The target is a bacterial HEPN domain-containing protein, possibly one domain of a longer chain, and the binder is a nanobody. Residues are numbered sequentially along each chain as shown, not by an antibody numbering scheme.

Target sequence: MKSKLDKILYWFELAVYDMETARAMLKTRRYLYVGFMCHQVIEKSLKAYYWYRKGAEPPYSHNLLLLAGKSGIDPVMTDEQRKLLYTLMPLNIKTRYPDDKEMLLKSLTYNRCRSIVKETEDLKKWIKKQLLL
Starting nanobody, the first incumbent: QVQLVESGGGLVQAGGSLRLSCTASGYTGNFPRMAWYRQAPGKERELVAAILRDGFAMYADSVKGRFTISRDNTKNTVSLQMDSLKPEDTAVYYCNAVDLDYSPGEQEHFWGQGTQVTVSS

Here is the predicted structure of the unmutated complex.
């Protein structure tokens, strides 16, 4: 129990840190890093939820859909929340290569990034709320 | 240098209440996590409650519904309201703070000296 609760808190601590970083990147107009950090917020939140539900180490994966499925949260998510997972998925992988980076930059406006930050924060809070049920 | 100072411990009858408080000094900014641990004689130190910088709190099963953790980020203070106290809650209570700013993914823990809580039958 001590180890399980510490693991859950650890993943959420990292998610809170990444959420703050995402907001800082938005303020400084670092839009690729807004996208990347928002992906990391949800990845870490899902890993915390995995610990809560399974009591074991989450899959070593950056795939948000896989993590949502394996953790058992997927059936209770809304369509809008799933849409956010699809939106965030390419933001982790594609920021690593020049051609992918350039394509992503064309789609990541200030208003788009502000919306993604808001939706990411809302989903993070919603995932935390599921632990309290 | 980071220092955590606990207060609010004491002797109380079963069913009573106490409020623990802990203030951190020597730290710039807000800790990612603040927590209360306790250690009864002959037992291992155990997490009682933790609260993250964004206000999210978690509790040990043994105290859920009876204890409430809260924090004031402007003062770097964490509090533990303990209601419906039982003799089993008798322990030294330790304030804990965790800092991730030095190395993301690596935690540095700071501890208070502890404050005694004794719940009599």
């Amino acid at each position: 129990m001590k180890s399980k609760l510490d693991k859950i808190l650890y993943w959420f601590e990292l998610a809170v840190y990444d959420m703050e970083t995402a907001r800082a990147m938005l303020k400084t107009r670092r839009y690729l890093y807004v996208g990347f950090m928002c992906h990391q917020v949800i990845e870490k939140s899902l890993k915390a939820y995995y610990w809560y539900r399974k009591g074991a180490e989450p899959p070593y994966s950056h795939n948000l859909l896989l993590l949502a499925g394996k953790s058992g949260i997927d059936p209770v998510m809304t369509d809008e929340q799933r849409k956010l997972l699809y939106t965030l998925m390419p933001l982790n992988i594609k920021t690593r290569y020049p051609d992918d980076k350039e394509m992503l930059l064309k789609s990541l406006t200030y208003n788009r990034c502000r919306s993604i930050v808001k939706e990411t924060e809302d989903l993070k809070k919603w995932i935390k709320k599921q632990l309290l049920l | 240098q980071v220092q955590l100072v606990e207060s609010g411990g004491g002797l109380v009858q079963a069913g009573g209440s106490l409020r623990l408080s802990c203030t951190a000094s020597g730290y710039t900014g807000n800790f990612p996590r603040m927590a209360w641990y306790r250690q009864a004689p002959g037992k291992e130190r155990e997490l009682v409650a933790a609260i993250l910088r964004d206000g999210f709190a978690m509790y040990a099963d043994s105290v859920k519904g009876r204890f409430t953790i809260s924090r004031d980020n402007t003062k770097n203070t964490v509090s533990l309201q303990m209601d419906s106290l039982k003799p089993e809650d008798t322990a030294v209570y330790y304030c804990n703070a965790v800092d991730l700013d030095y190395s993301p993914g690596e935690q540095e823990h700071f501890w208070g000296q502890g404050t005694q809580v004794t719940v009599s039958s």

All structures here are models, and every effect on binding is a computed estimate that no experiment has tested.

Trial 1 pairs two substitutions in the nanobody, M58W in CDR2 and Q107W in CDR3. The double variant underperforms the incumbent in silico by a wide margin, so neither change is kept. In the incumbent, M58 lies against the target's L5, I8, L9 and L131, while Q107 rests on the target's Y10 and hydrogen-bonds to its E13. The new contacts of both tryptophans could not be modelled with confidence. A plausible reason is size: two bulky rings may not fit where a flexible methionine and a mid-sized glutamine did. The trial cannot say which substitution does the damage.

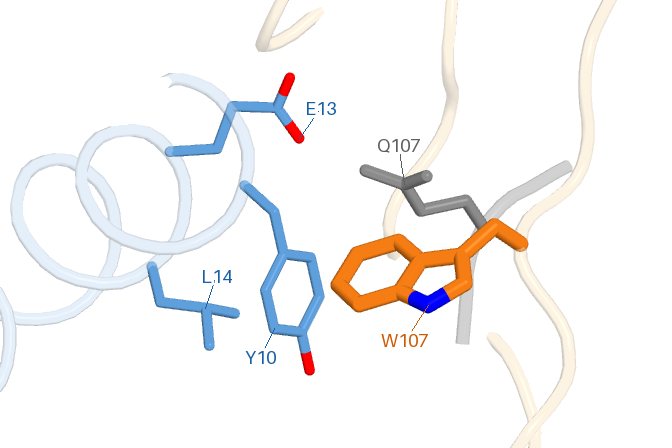
Close-up of Q107W, laid onto the earlier design's pose, with the old side chain in gray, the new one in orange and the target's Y10, E13 and L14 in blue. In every panel, a dashed line is a polar contact in that particular model; a bond that most other predictions lack is treated as absent in the text.

Trial 2 combines N30S in CDR1 with Q107H in CDR3. Predicted affinity decreases sharply, and the incumbent stays. N30 has no steady contact with the target, whereas Q107 again has its packing on Y10 and its hydrogen bond to E13 to lose. That makes Q107H the likelier culprit, though the pairing leaves this unproven. Histidine is also polar and can hydrogen-bond, so polarity alone does not seem to be enough at this position; the particular size and shape of glutamine may matter too. The model gives no reliable placement for either new residue.

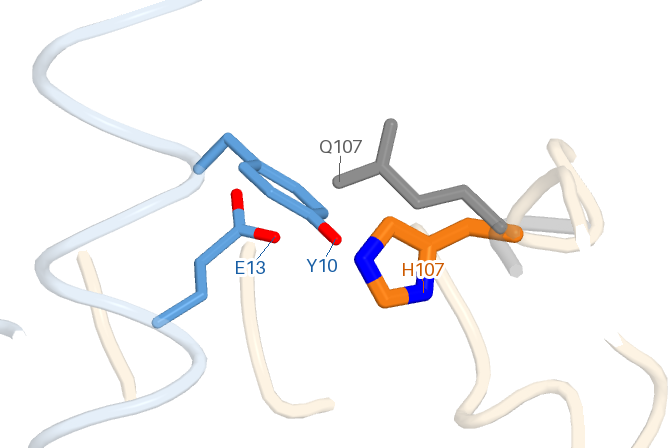
Close-up of Q107H, laid onto the earlier design's pose, with the target's Y10 and E13.

Trial 3 changes two neighbors in CDR3, G105W and Q107I. The pair is predicted to be strongly harmful and is dropped. The backbone of G105 hydrogen-bonds to the target's Y10, close to where Q107 meets Y10 and E13. Isoleucine cannot make a side-chain hydrogen bond to E13, and a large tryptophan in place of glycine could disturb the loop. Either effect might explain the loss, but the variant's interface is too uncertain to choose between them.

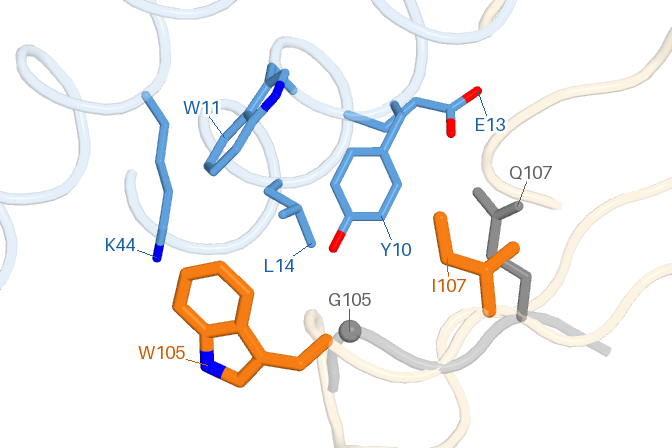
Close-up of Q107I and G105W, with the target's Y10, W11, E13, L14 and K44.

Trial 4 stays in CDR3 with D101L and Y102P. This pair outperforms the incumbent in silico and becomes the new incumbent. The contacts do not explain why. D101 had only a marginal approach to the target's Y17, Y102 had no steady contact, and neither L101 nor P102 gains one. An effect on the loop itself is possible, but nothing in the interface demonstrates it.

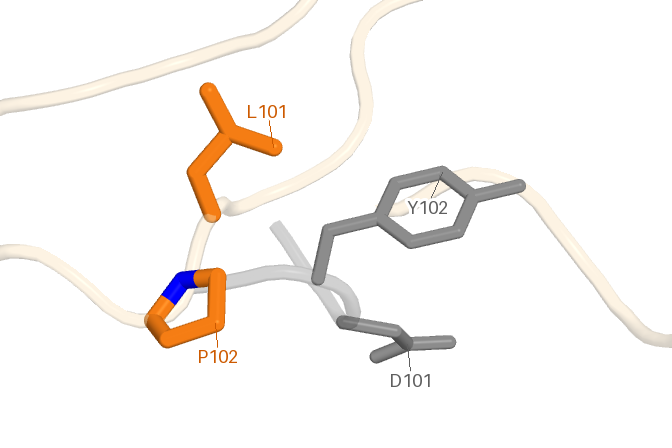
Close-up of Y102P and D101L, with the old binder laid onto the new pose and no target residue close enough to be drawn.

Trial 5 brings together R33H in CDR1 and A50F in CDR2. The result is predicted to diminish binding severely, and the incumbent is unchanged. R33 forms salt bridges with the target's D6 and E13 and also lies against L9 and E13; the small A50 touches L9. Histidine is shorter than arginine and mostly uncharged at neutral pH, so it is a weak substitute between two acids. Phenylalanine, for its part, is much larger than alanine. Either change could be at fault, and the model does not settle on contacts for H33 or F50.

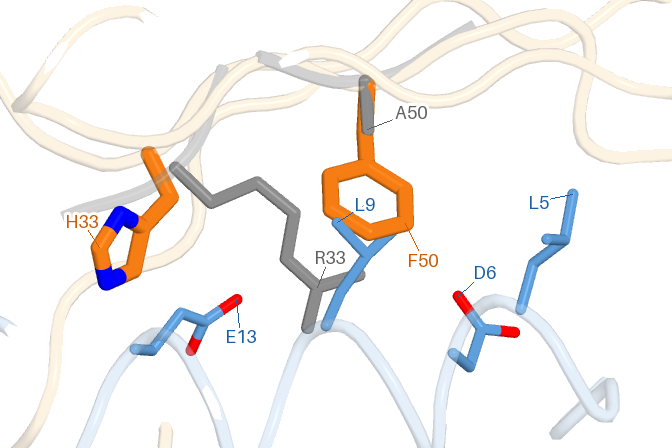
Close-up of R33H and A50F, laid onto the earlier design's pose, with the target's L5, D6, L9 and E13.

Trial 6 joins F56W in CDR2 to P104T in CDR3. Together they are predicted to boost binding, and both are carried forward. F56 packed against the target's F12, K128 and L132; W56 keeps F12 and K128 and takes up L131 in place of L132. A larger aromatic ring plausibly suits this greasy patch beside a lysine. P104 came only marginally near Y10, and T104 has no steady contact. Elsewhere in CDR3, P102 now packs on the target's Y17, while L100 exchanges its contact with Y17 for one with E13. Because the two substitutions arrive together, W56 cannot be given the credit alone.

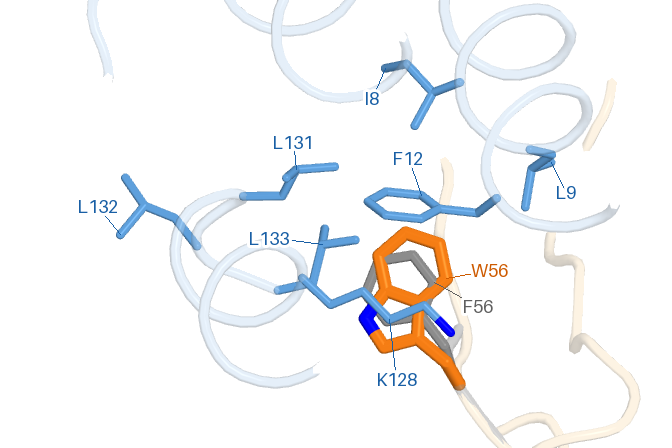
Close-up of F56W, with the target's I8, L9, F12, K128, L131, L132 and L133.

Trial 7 makes a single substitution in CDR2, L52R. It is predicted to be very harmful, and the incumbent holds. L52 packs on the target's L9, F12 and E13. Arginine might in principle pair with E13, but it would also bring a positive charge up against L9 and F12, which probably costs more than it returns. R52 has no dependable modelled contacts, so this remains an inference. With only one change made, the loss does belong to this position.

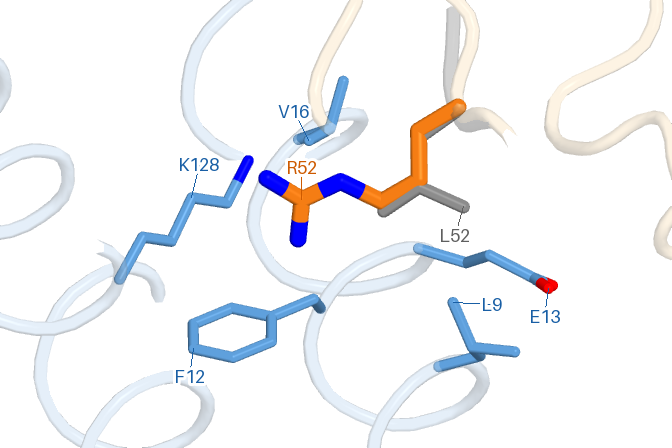
Close-up of L52R, laid onto the earlier design's pose, with the target's L9, F12, E13, V16 and K128.

Trial 8 tests R33K in CDR1 together with L52R in CDR2. The double variant falls far behind the incumbent in silico and is set aside. L52R alone has already proved costly in the predictions, so it could account for this outcome by itself. What R33K adds is unclear: lysine keeps the positive charge that faces the target's D6 and E13, but the variant's contacts are not confidently resolved.

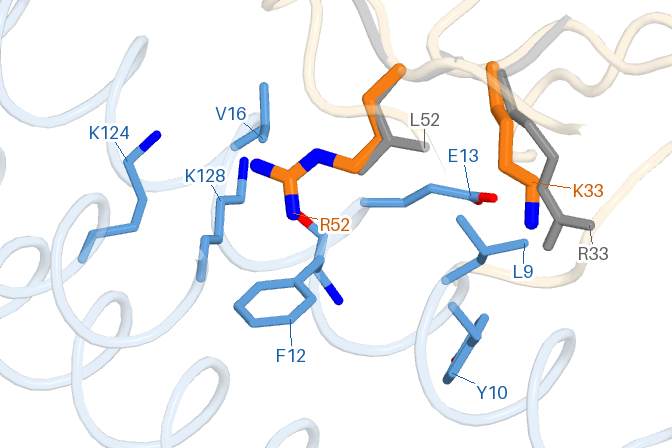
Close-up of L52R and R33K, laid onto the earlier design's pose, with the target's L9, Y10, F12, E13, V16, K124 and K128.

Trial 9 pairs R33K in CDR1 with A50V in CDR2. Predicted affinity drops heavily, and the incumbent remains in place. R33 bridges the target's D6 and E13, and A50 sits on L9. Lysine retains the charge but offers a smaller charged group than arginine, and valine is bulkier than alanine. Both are modest changes on paper, so the size of the loss hints at a tightly fitted region. Which of the two is responsible stays open, as neither new side chain has a trustworthy placement.

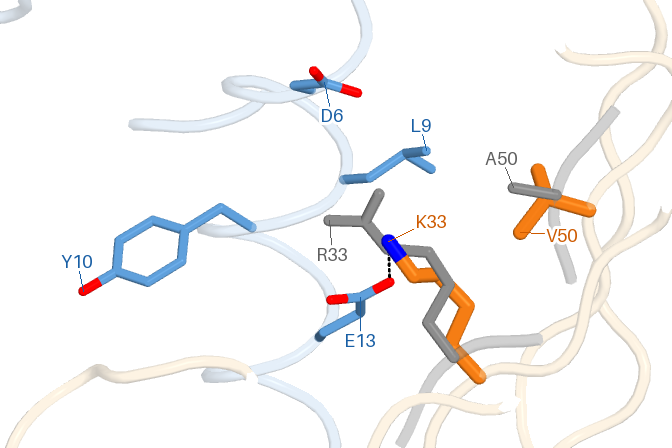
Close-up of R33K and A50V, with the target's D6, L9, Y10 and E13.

Trial 10 combines two CDR2 substitutions, D54S and Y59F. The pair underperforms badly in silico and is not kept. D54 forms salt bridges with the target's K124 and K128 and also packs on V16, whereas Y59 only grazes L5. Serine has no charge to offer the two lysines, which makes D54S the natural suspect, although this trial does not separate it from Y59F. Neither replacement has a contact that the model supports firmly.

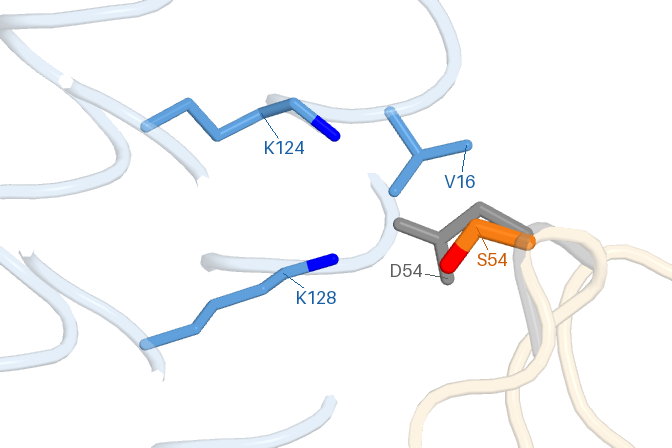
Close-up of D54S, laid onto the earlier design's pose, with the target's V16, K124 and K128.

Trial 11 substitutes one CDR1 residue, P32K. It is predicted to be markedly harmful, even though K32 gains a salt bridge with the target's E20, where P32 had only a slight approach to E13. The rest of the interface shifts. R33 loses its salt bridge with D6, and A50 and L52 both lose their packing on L9. Gains at L47, which reaches D6, and at L100 and P102, which reach Y17, do not make up for this in the prediction. One new charge pair seems a poor trade for the disturbed contacts around it. The incumbent keeps P32.

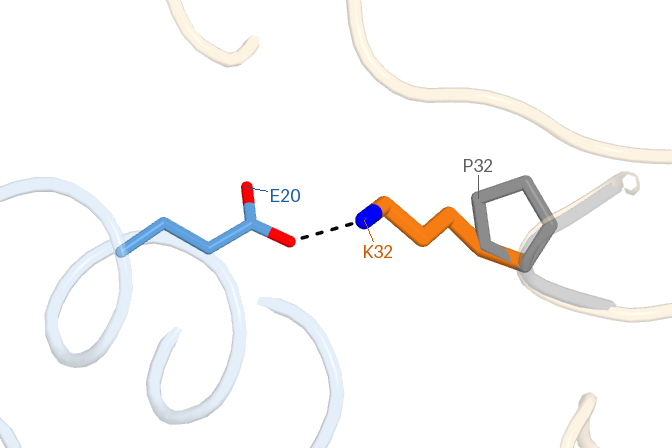
Close-up of P32K, with the old binder laid onto the new pose and the target's E20.

Trial 12 makes D54S in CDR2 on its own. Predicted binding is again greatly diminished, and the incumbent stands. Without Y59F alongside, the substitution is now isolated, and losing D54 is enough to cause a large predicted drop. The likeliest reason is the missing negative charge opposite the target's K124 and K128, though the contacts of S54 itself are not reliably modelled.

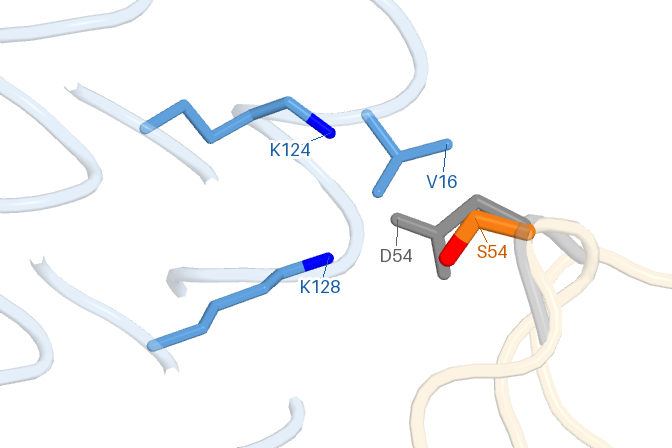
Close-up of D54S, laid onto the earlier design's pose, with the target's V16, K124 and K128.

Trial 13 returns to CDR1 with P32I. This substitution is predicted to be helpful, and it is carried into a new incumbent. Where P32 had little to do with the target, I32 packs on E13, V16 and Y17. L52 gives up its contacts with L9 and E13, keeping F12, yet the balance is still favorable in the prediction. Set beside P32K, the contrast suggests that this spot, next to V16 and Y17, prefers a hydrophobic side chain to a charged one.

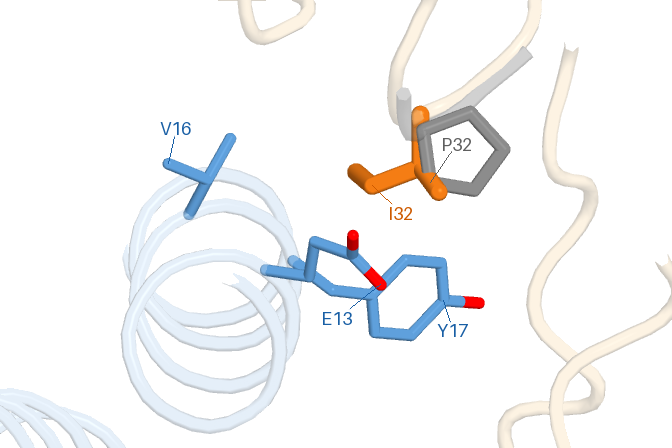
Close-up of P32I, with the target's E13, V16 and Y17.

Trial 14 makes one substitution in CDR3, L100W. It underperforms the incumbent in silico, clearly though not drastically, and is dropped. L100 packs on the target's E13, L14 and Y17; W100 keeps L14 and Y17 but loses E13. Other contacts go as well: the R33 salt bridge with D6, the packing of P102 on Y17 and the backbone hydrogen bond from G105 to Y10. The larger ring probably crowds its surroundings, so that what it touches directly does not offset what its neighbors lose.

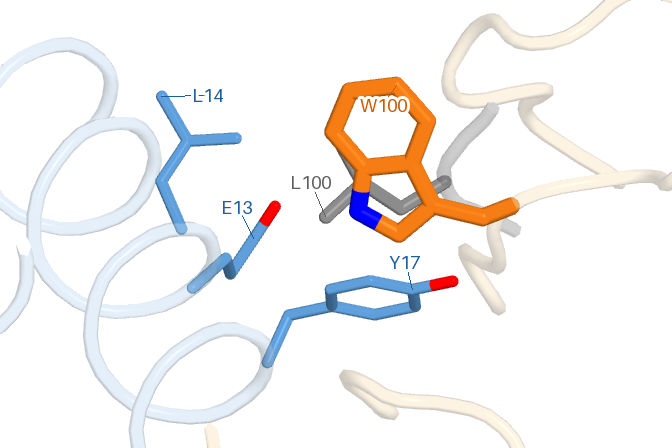
Close-up of L100W, with the target's E13, L14 and Y17.

Trial 15 changes two CDR2 residues, L52T and D54L. The pair is predicted to be highly detrimental, and the incumbent is retained. L52 packs on the target's F12, and D54 holds its salt bridges with K124 and K128 and its contact with V16. Threonine is smaller and more polar than leucine, while leucine at 54 cannot pair with the lysines. The loss of charge fits what D54S showed, but the share due to L52T is unknown, and the model is unsure of both new side chains.

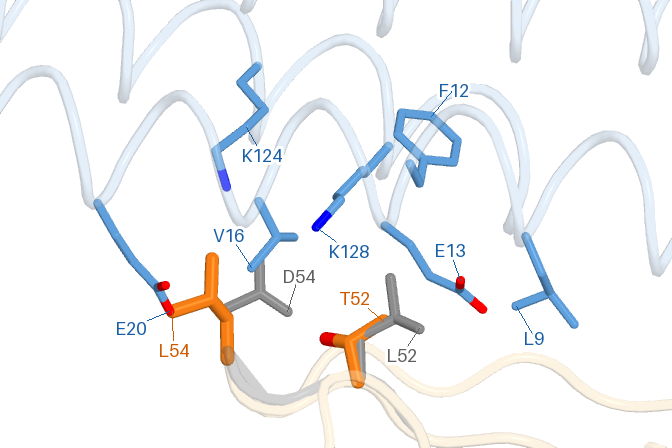
Close-up of L52T and D54L, laid onto the earlier design's pose, with the target's L9, F12, E13, V16, E20, K124 and K128.

The best design overall is therefore the one that emerged from trial 13. It carries P32I, F56W, D101L, Y102P and P104T, and it is predicted to bind far better than the starting nanobody.

Best design: QVQLVESGGGLVQAGGSLRLSCTASGYTGNFIRMAWYRQAPGKERELVAAILRDGWAMYADSVKGRFTISRDNTKNTVSLQMDSLKPEDTAVYYCNAVDLLPSTGEQEHFWGQGTQVTVSS

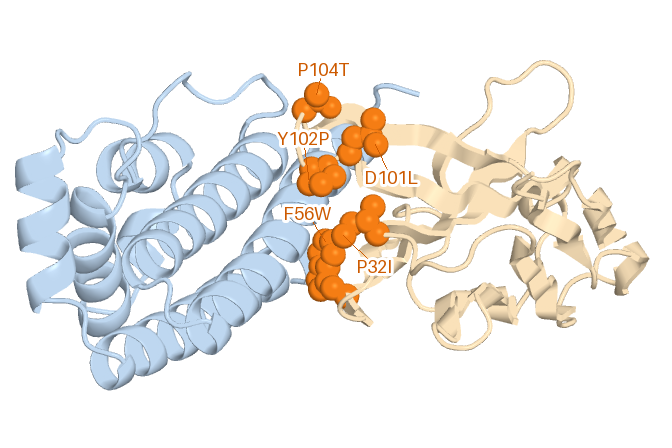
The whole final complex, with the target in pale blue, the binder in pale orange and the side chains that differ from the start shown as orange spheres.

What this target wants, as far as the predictions go, is a binder that matches a helical surface where greasy residues are interspersed with charged ones. The clearest need is a negative charge at binder position 54, facing the target's K124 and K128: removing it alone is costly. Position 52 favors leucine against F12, and arginine there is strongly disfavored. Position 32 favors a hydrophobic side chain such as isoleucine beside V16 and Y17, not lysine. At position 100, leucine is preferred to tryptophan.

Other lessons are less certain because the substitutions came in pairs. R33, set between the target's D6 and E13, is best left as arginine, since every combination that replaced it with histidine or lysine did far worse. The same caution covers a small residue at A50 and glutamine at Q107, and, on a single paired trial each, M58 and G105. Tryptophan at position 56, near F12, K128 and L131, looks favorable but was only tried with P104T. The gain from D101L and Y102P is likewise shared, and its cause is unexplained.

The predictions thus favor keeping the charged pairs intact, adding hydrophobic contact where the binder had little, and avoiding bulk or charge in places that are already well packed. They also show that a new contact is not a gain in itself: K32 won a salt bridge, and the design still fared much worse.